Reading a nanobody interface on a Helicobacter DUF2147 protein

The starting design is a nanobody that sits against a loop and adjoining strand of a Helicobacter DUF2147 domain-containing protein.

Target: MKKVLFLMIATLSLRAVDVDGFYKVPNFLMYKGAYVYAFNYHGQMLAYGVANLNNTPAKKDTCNPNKKLRTRSDKGVIFLKDLRISNTKLEGGISYNFQDCFQYYTKGEILQNGDLKLTFSLDSTFVFAKSVIWHRLSESEIKELHLEPFSFDEVIKTLQDK

Starting nanobody: QVQLQQSGGGLVQAGGSLRLSCAASGRTFSSYSFGWFRQAPGKEREFVGGINGDLNTTTYADSVRGRFTISRDDAKATVYLQMNSLKPEDTAVYYCATDDRSYSVTTLSGRLIWGQGTQVTVSS

Structure prediction before any mutation:
Amino acid sequence: MKKVLFLMIATLSLRAVDVDGFYKVPNFLMYKGAYVYAFNYHGQMLAYGVANLNNTPAKKDTCNPNKKLRTRSDKGVIFLKDLRISNTKLEGGISYNFQDCFQYYTKGEILQNGDLKLTFSLDSTFVFAKSVIWHRLSESEIKELHLEPFSFDEVIKTLQDK
Amino acid sequence: QVQLQQSGGGLVQAGGSLRLSCAASGRTFSSYSFGWFRQAPGKEREFVGGINGDLNTTTYADSVRGRFTISRDDAKATVYLQMNSLKPEDTAVYYCATDDRSYSVTTLSGRLIWGQGTQVTVSS
Repeated sequence: MKKVLFLMIATLSLRAVDVDGFYKVPNFLMYKGAYVYAFNYHGQMLAYGVANLNNTPAKKDTCNPNKKLRTRSDKGVIFLKDLRISNTKLEGGISYNFQDCFQYYTKGEILQNGDLKLTFSLDSTFVFAKSVIWHRLSESEIKELHLEPFSFDEVIKTLQDK
Repeated sequence: QVQLQQSGGGLVQAGGSLRLSCAASGRTFSSYSFGWFRQAPGKEREFVGGINGDLNTTTYADSVRGRFTISRDDAKATVYLQMNSLKPEDTAVYYCATDDRSYSVTTLSGRLIWGQGTQVTVSS
């Protein structure tokens, strides 16, 4: 009686890192941080702010170049878009900073621990770019902070704002 | 505030080489980014190339790629532009620049600290 040896070959599955979740944006230079929600939307990373770090209230987008957008909240509005997800790389993005009302070229990398290393530049050369680590929040951190995503339907409407 | 002192430059025949220097003073060098720019008479200032100190990357304009090389010496707080295979169209005033670590200014040029400029003239 020959036993058929089932060789269990562990298949190495390369899975794309799930980017969907809450992240802590730290204070950086003179910019105040925030809690943000980032998610995959048709192969691109989008993000919007959900709360300030110290429970201070949301502010209005008062210095936006478009006068029609100056009354909108700085929370629940897509500020990071066009950022293509390719394996662990994030490329070709644009971010709007509510605190200085500028757009930045944006690229980045998904780190092994699930954090994001994002790189922001005023120009496409990235010579004077700065990098920031967005810390991915755990389920316990999300619960302790009482973070909830905004309505997807309401958030995605802001993607059409100019 | 950091100050940038440029040196090098001059007159050279086409096909020749020059090395420009940009010495930084007043603060820690290794974490800053440095860019080289040039301005020919009657033209806008244009990007030549640069080093990002945070990303450890080097970038060149297409017009100089393969001919120019940027390097730095952290001990001397100096950035270099080695210019090889020079052409008459490389004739310009060359500027080095570094960031001031502030995002409070409204334009890229307002965020940079500039060297005094160095003339490069390439004769045919």

Numbering runs sequentially along each chain, without an antibody scheme. All structures and outcomes here are computed, so each verdict reflects a modelled interface and no laboratory measurement.

The binder's Ser33 and Asn52 hydrogen-bond to the target's backbone around Val127, while its Phe37, Phe47 and Leu112 pack against the target's Thr125, Val127 and Phe128. The binder's Asp54, Asp99 and Arg101 lie near target Lys130. Each variant is compared with the parent sequence, the best design so far, and every swap is in the binder.

Q: What happens on changing serine 33 to phenylalanine and aspartate 54 to serine?

A: Predicted binding is sharply reduced, and the variant cannot be placed reliably. In the parent, CDR1's Ser33 bonds to the backbone of target Val127, and CDR2's Asp54 forms a salt bridge with target Lys130. The swaps remove a hydroxyl and a charge, and either loss could matter.

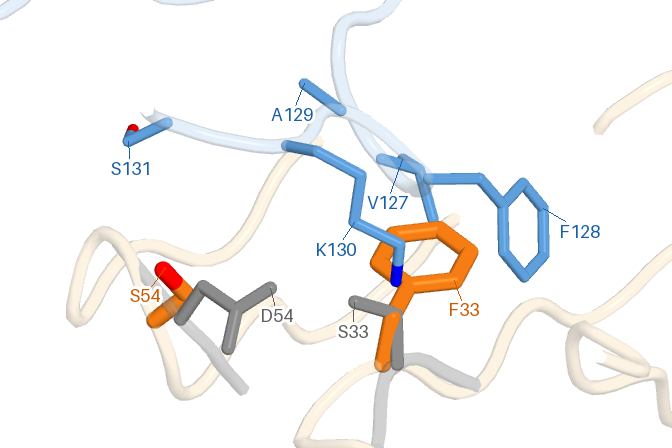
Serine 33 to phenylalanine and aspartate 54 to serine, overlaid on the parent pose by target Val127 and Lys130, with old side chains gray, new ones orange and target residues blue. Dashes in these pictures mark polar contacts in a single prediction; the discussion ignores those that don't recur across predictions.

Q: How does asparagine 52 to isoleucine fare?

A: It is predicted to weaken binding greatly, leaving the pose uncertain. Asn52, in CDR2, hydrogen-bonds to the backbone of target Phe126, Val127 and Ala129. Isoleucine is similar in size but has no amide, so it probably leaves those backbone groups unpartnered.

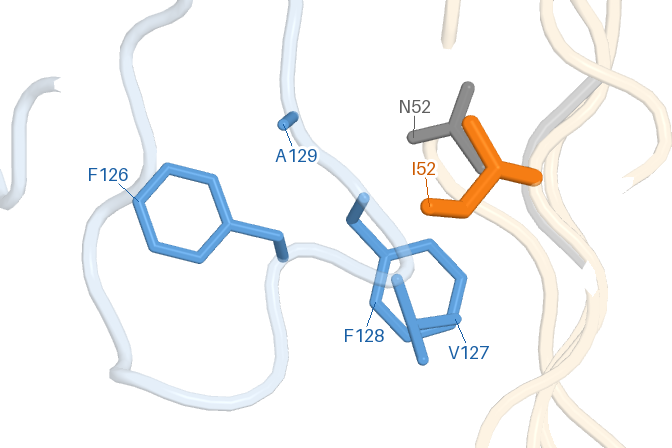
Asparagine 52 to isoleucine, overlaid on the parent pose beside target Phe126 through Ala129.

Q: What about leucine 55 to arginine?

A: This swap is computed to be very unfavorable, and no dependable pose emerges. CDR2's Leu55 rests on target Thr119. A long, positive side chain may be unwelcome so near target Lys117.

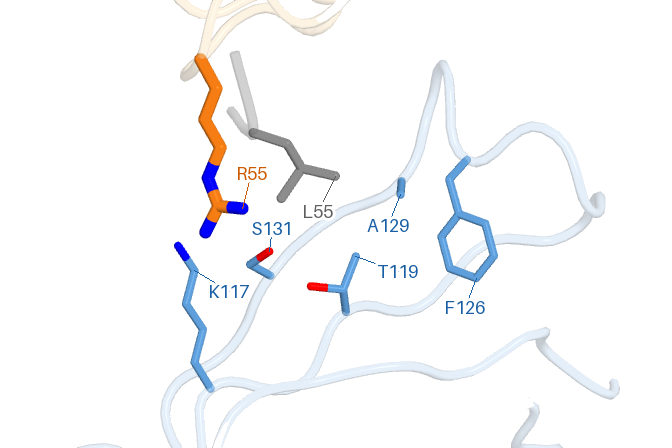
Leucine 55 to arginine, overlaid on the parent pose near target Lys117 and Thr119.

Q: What follows from tyrosine 103 to phenylalanine with leucine 112 to tryptophan?

A: The variant is predicted to bind far more weakly, with no settled placement. In the parent's CDR3, Tyr103 touches target Leu29 and Leu112 lies against target Phe128. Tryptophan may crowd that ring, although the lost tyrosine hydroxyl cannot be ruled out.

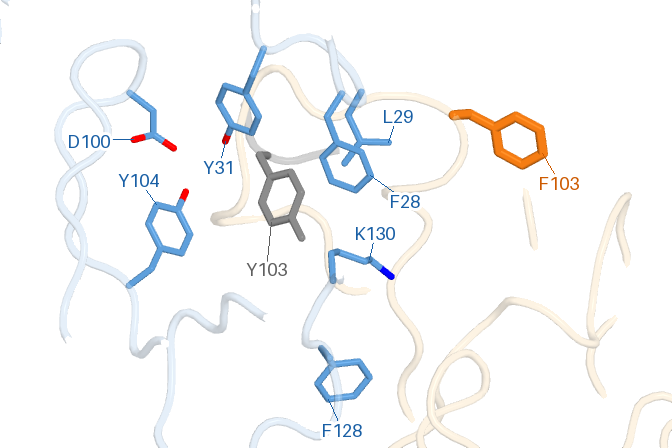
Tyrosine 103 to phenylalanine, overlaid on the parent pose near target Leu29 and Tyr31.

Q: And threonine 59 to phenylalanine with threonine 98 to lysine?

A: Predicted binding is reduced, and the pose becomes doubtful. CDR2's Thr59 only grazes target Thr125 and Val127, as CDR3's Thr98 does target Phe128. The larger replacements may lack room, or the lysine's charge may suit this nonpolar patch poorly.

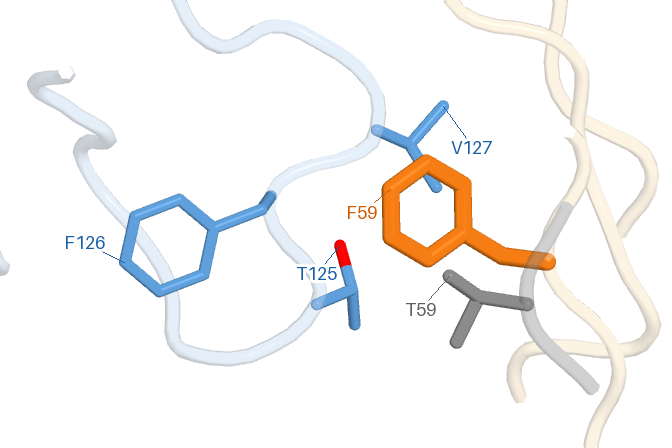
Threonine 59 to phenylalanine beside target Thr125, Phe126 and Val127.

Q: How do serine 33 to leucine and tyrosine 103 to isoleucine compare with the parent?

A: They are computed to be strongly unfavorable, and the model finds no convincing arrangement. Leucine cannot make Ser33's hydrogen bond to target Val127, and isoleucine replaces the ring that touches target Leu29. Both variants that change Ser33 do badly, which suggests it matters, though each carries a second swap.

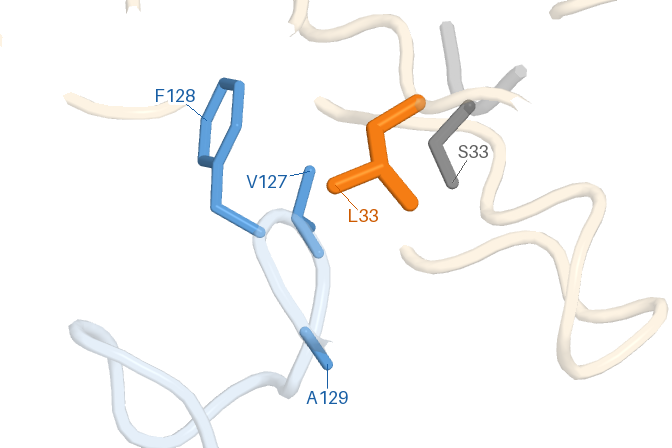
Serine 33 to leucine beside target Val127, Phe128 and Ala129.

Q: What does arginine 101 to phenylalanine do?

A: It is predicted to strengthen binding greatly, and this variant becomes the parent sequence. Arg101, in CDR3, holds a positive charge close to target Lys130. Phe101 instead packs against that lysine and target Leu29, probably trading repulsion for nonpolar contact.

The pose also shifts. Binder Arg111 gains a salt bridge with target Asp100 and a hydrogen bond to target Tyr104, and binder Ser31 gains a backbone hydrogen bond with target Lys130. Binder Asp99 gives up its salt bridge to that lysine.

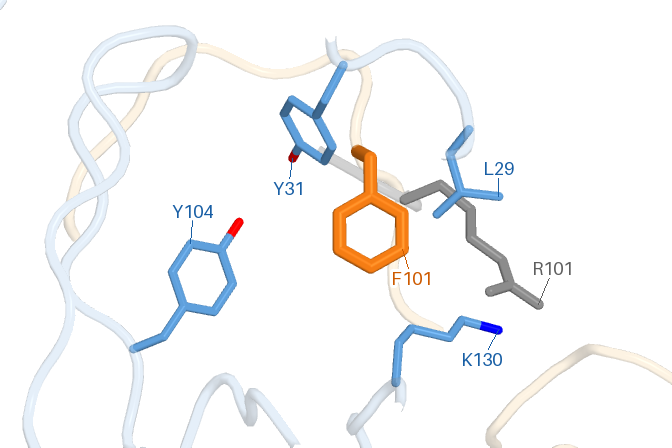
Arginine 101 to phenylalanine near target Leu29 and Lys130, with the old binder laid onto the new pose.

Q: What comes of asparagine 52 to tyrosine with valine 105 to leucine?

A: Predicted binding falls steeply, and the placement is unreliable. Asn52 bonds to the backbone of target Val127 and Ala129, whereas CDR3's Val105 merely brushes target Asp100 and Phe102. Given the isoleucine result, losing the amide is the likelier cause.

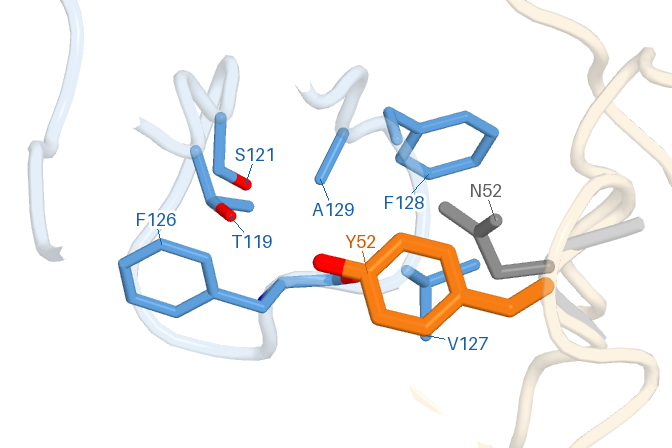
Asparagine 52 to tyrosine, overlaid on the parent pose beside target Val127 and Ala129.

Q: How about arginine 111 to leucine with leucine 112 to tryptophan?

A: The pair is predicted to weaken binding severely and yields no trustworthy pose. Besides packing on target Phe102 and Leu122, Arg111 makes polar links to target Asp100 and Tyr104 that leucine cannot. Tryptophan may again crowd target Phe128, so the cause is ambiguous.

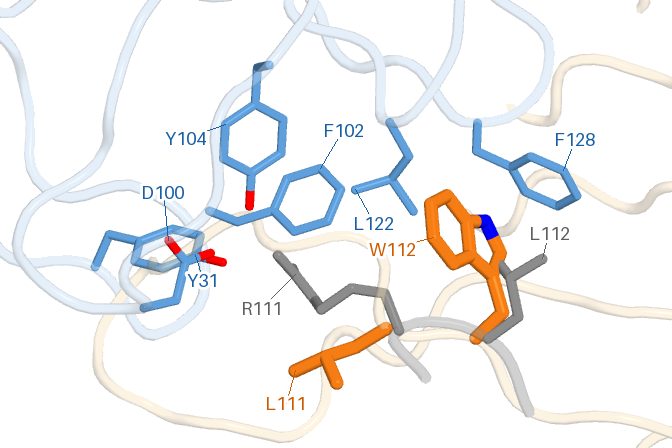
Arginine 111 to leucine and leucine 112 to tryptophan, overlaid on the parent pose near target Asp100, Tyr104 and Phe128.

Q: What results from aspartate 99 to tyrosine with arginine 111 to valine?

A: This variant is predicted to bind much more weakly, with its position unresolved. CDR3's Asp99 sits against target Leu122 and Phe128, where tyrosine may be too bulky. Valine also forfeits Arg111's salt bridge and hydrogen bond, a loss shared with the previous variant.

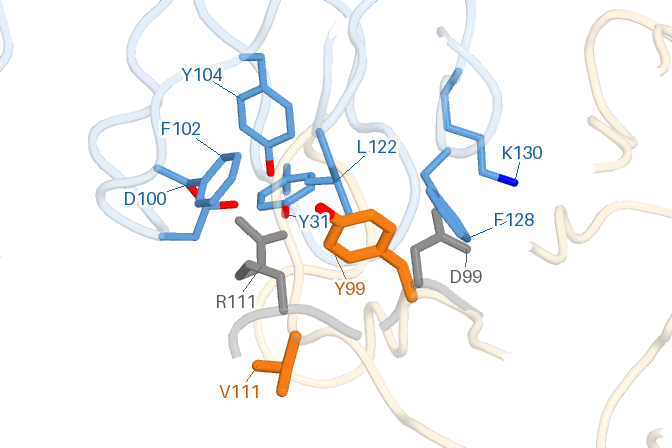
Aspartate 99 to tyrosine and arginine 111 to valine, overlaid on the parent pose near target Asp100, Leu122 and Phe128.

Q: What is the effect of leucine 112 to valine?

A: Predicted binding is greatly reduced. Val112 still touches target Phe128, but binder Leu108 loses its packing on target Leu122 and Asp123. Leucine's length and shape may help hold this part of CDR3 in place.

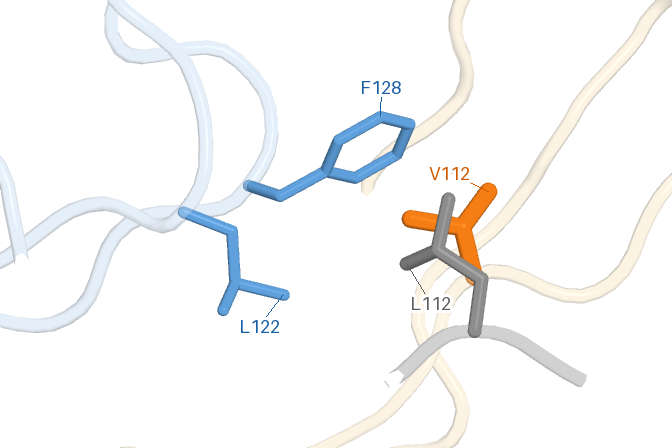
Leucine 112 to valine beside target Leu122 and Phe128.

Q: What happens with phenylalanine 101 to valine and threonine 106 to tryptophan?

A: The combination is computed to be highly unfavorable. Val101 no longer packs on target Leu29 and scarcely reaches target Lys130. The pose shifts, and CDR3's position 106 goes from skimming target Pro65, Cys101 and Phe102 to packing on target Phe28 and Lys130. Binder Asp99 regains its salt bridge, but the polar links of binder Ser31 and Arg111 vanish. Either swap could drive the rearrangement.

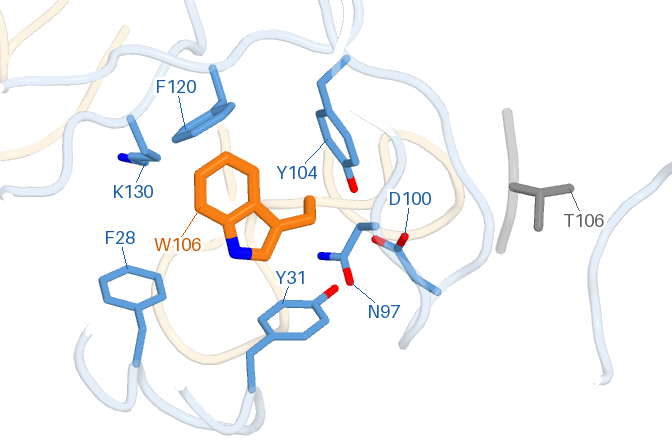
Threonine 106 to tryptophan near target Phe28 and Lys130, with the old binder laid onto the new pose.

Q: How does leucine 108 to threonine turn out?

A: It is predicted to weaken binding. Leu108, in CDR3, packs on target Leu122 and Asp123. Threonine keeps the Leu122 contact and bonds to its backbone, but loses Asp123. The new hydrogen bond apparently does not repay the smaller nonpolar surface.

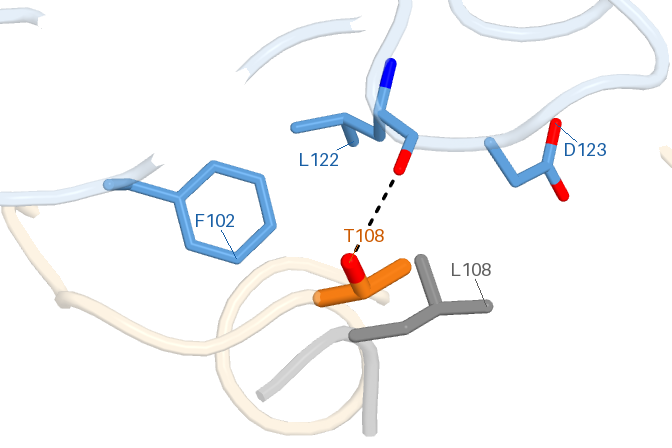
Leucine 108 to threonine beside target Phe102, Leu122 and Asp123.

Q: What about valine 105 to serine with threonine 106 to serine?

A: Predicted binding is improved, and both swaps enter the parent sequence. The old side chains lightly touch target Pro65, Asp100, Cys101 and Phe102 between them, while the serines graze only Phe102. Binder Tyr103 gains packing on target Met30, and binder Asp99 eases off target Phe128. Smaller residues may let CDR3 settle, though neither swap is tested alone.

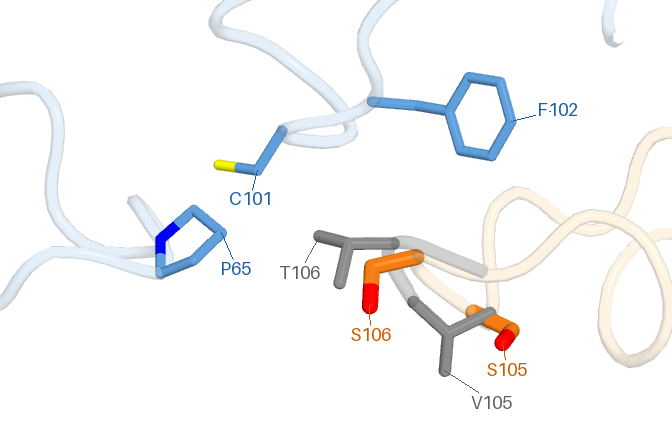
Valine 105 to serine and threonine 106 to serine near target Pro65, Cys101 and Phe102.

Q: What does aspartate 54 to glutamate do?

A: Predicted binding is essentially unchanged, so the parent stays. The longer acid keeps the salt bridge with target Lys130 and reaches the backbone of target Ser131. Binder Ser31 loses its hydrogen bond to that lysine, perhaps cancelling the gain.

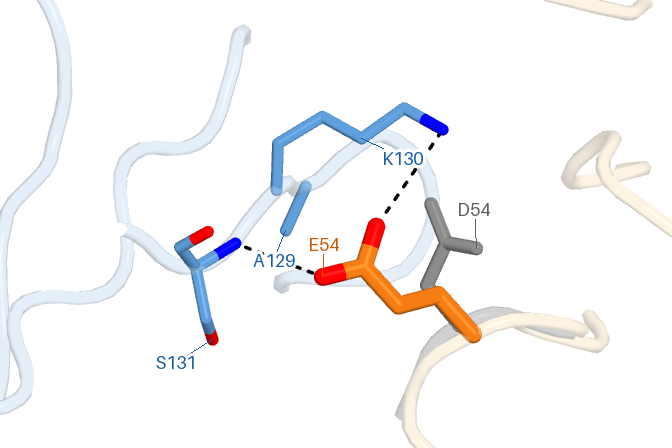
Aspartate 54 to glutamate beside target Ala129, Lys130 and Ser131.

Q: And aspartate 99 to proline with serine 104 to lysine?

A: Predicted binding stays about level, and neither swap is kept. Pro99 packs on target Phe128, which Asp99 only grazes. Binder position 104, in CDR3, goes from no lasting contact to brushing target Gln99 and Asp100. Meanwhile binder Tyr103 leaves target Met30 and Tyr31, so gains and losses may balance.

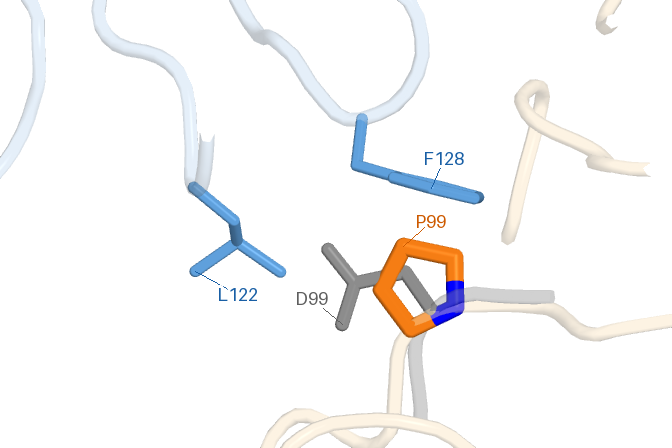
Aspartate 99 to proline beside target Leu122 and Phe128.

Q: What follows from aspartate 54 to glutamate with tyrosine 103 to arginine?

A: The variant is predicted to bind more tightly and becomes the parent sequence. Glu54 again engages target Lys130 and Ser131. Arg103 makes no persistent contact where tyrosine packs on target Met30 and Tyr31, and binder Phe101 now reaches Met30. Binder Leu55 leaves target Thr119, and binder Arg111 leaves target Phe102. Since glutamate alone is neutral, the gain seems to need Arg103, alone or in combination, but the contacts do not clearly explain why.

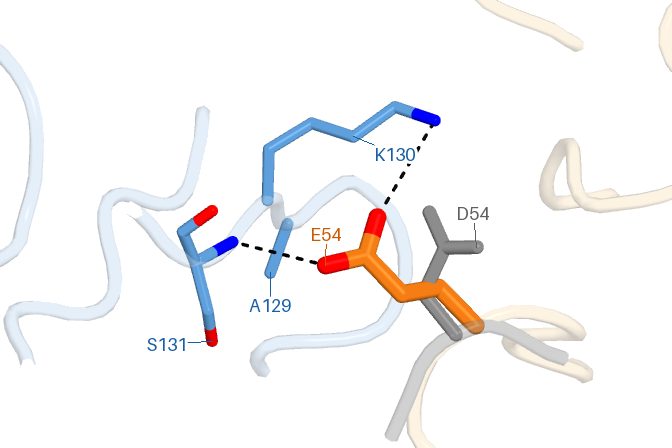
Aspartate 54 to glutamate with target Ala129 through Ser131.

Q: How do serine 104 to lysine and serine 109 to glutamate fare?

A: They are computed to be unfavorable. Neither CDR3 serine holds a steady contact; Lys104 just reaches target Phe102, and Glu109 stays free. Binder Asn52, Ser106 and Leu108 gain contacts, but binder Arg111 loses its salt bridge with target Asp100, and binder Asp99 and Phe101 lose packing on target Leu122 and Met30, respectively. The added charges may disturb the loop indirectly.

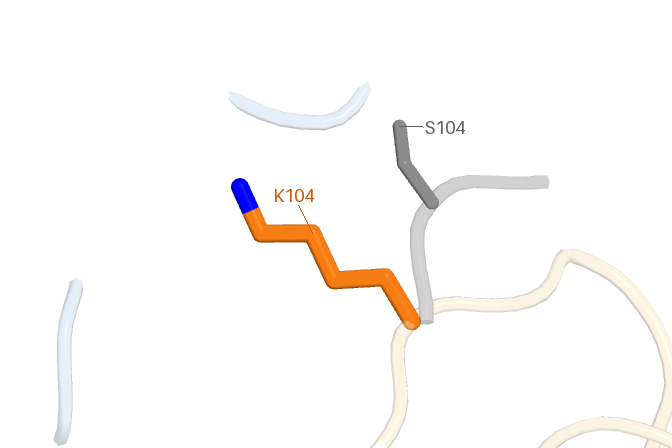
Serine 104 to lysine, with no target residue close enough to be drawn.

The best design overall carries aspartate 54 to glutamate, arginine 101 to phenylalanine, tyrosine 103 to arginine, valine 105 to serine and threonine 106 to serine. It is predicted to bind far more tightly than the start, with a confidently modelled interface.

Final nanobody: QVQLQQSGGGLVQAGGSLRLSCAASGRTFSSYSFGWFRQAPGKEREFVGGINGELNTTTYADSVRGRFTISRDDAKATVYLQMNSLKPEDTAVYYCATDDFSRSSSTLSGRLIWGQGTQVTVSS

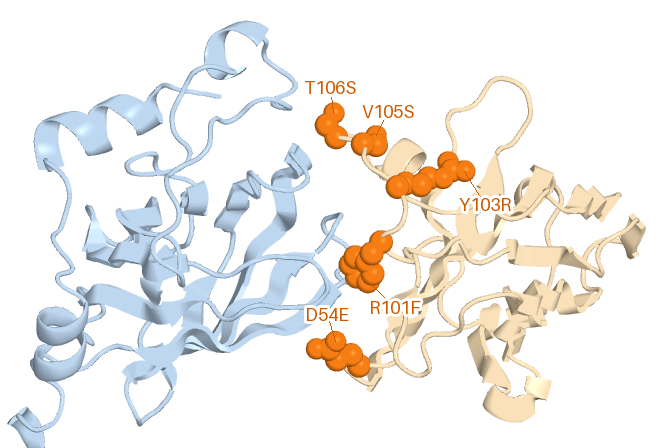
The final complex, with the target pale blue, the binder pale orange and side chains that differ from the start as orange spheres.

For this target, the predictions favor compact polar side chains against the backbone around its Val127 and Ala129, supplied by binder Asn52 and probably Ser33. They favor nonpolar cover for its loop from Leu122 to Phe128, with binder leucines at 108 and 112 alongside the untested framework residues Phe37 and Phe47. Around target Lys130, the preferred binder has an acid at 54 and phenylalanine at 101, which also covers target Leu29 and Met30. Binder Arg111 appears to anchor target Asp100 and Tyr104, and serines suit binder positions 105 and 106 as a pair.

The predictions argue against positive charge at binder positions 55 and 101, replacing Asn52, and shortening Leu108 or Leu112. Bulkier residues at binder positions 33, 106 and 112 also look risky, though they appear only in paired swaps.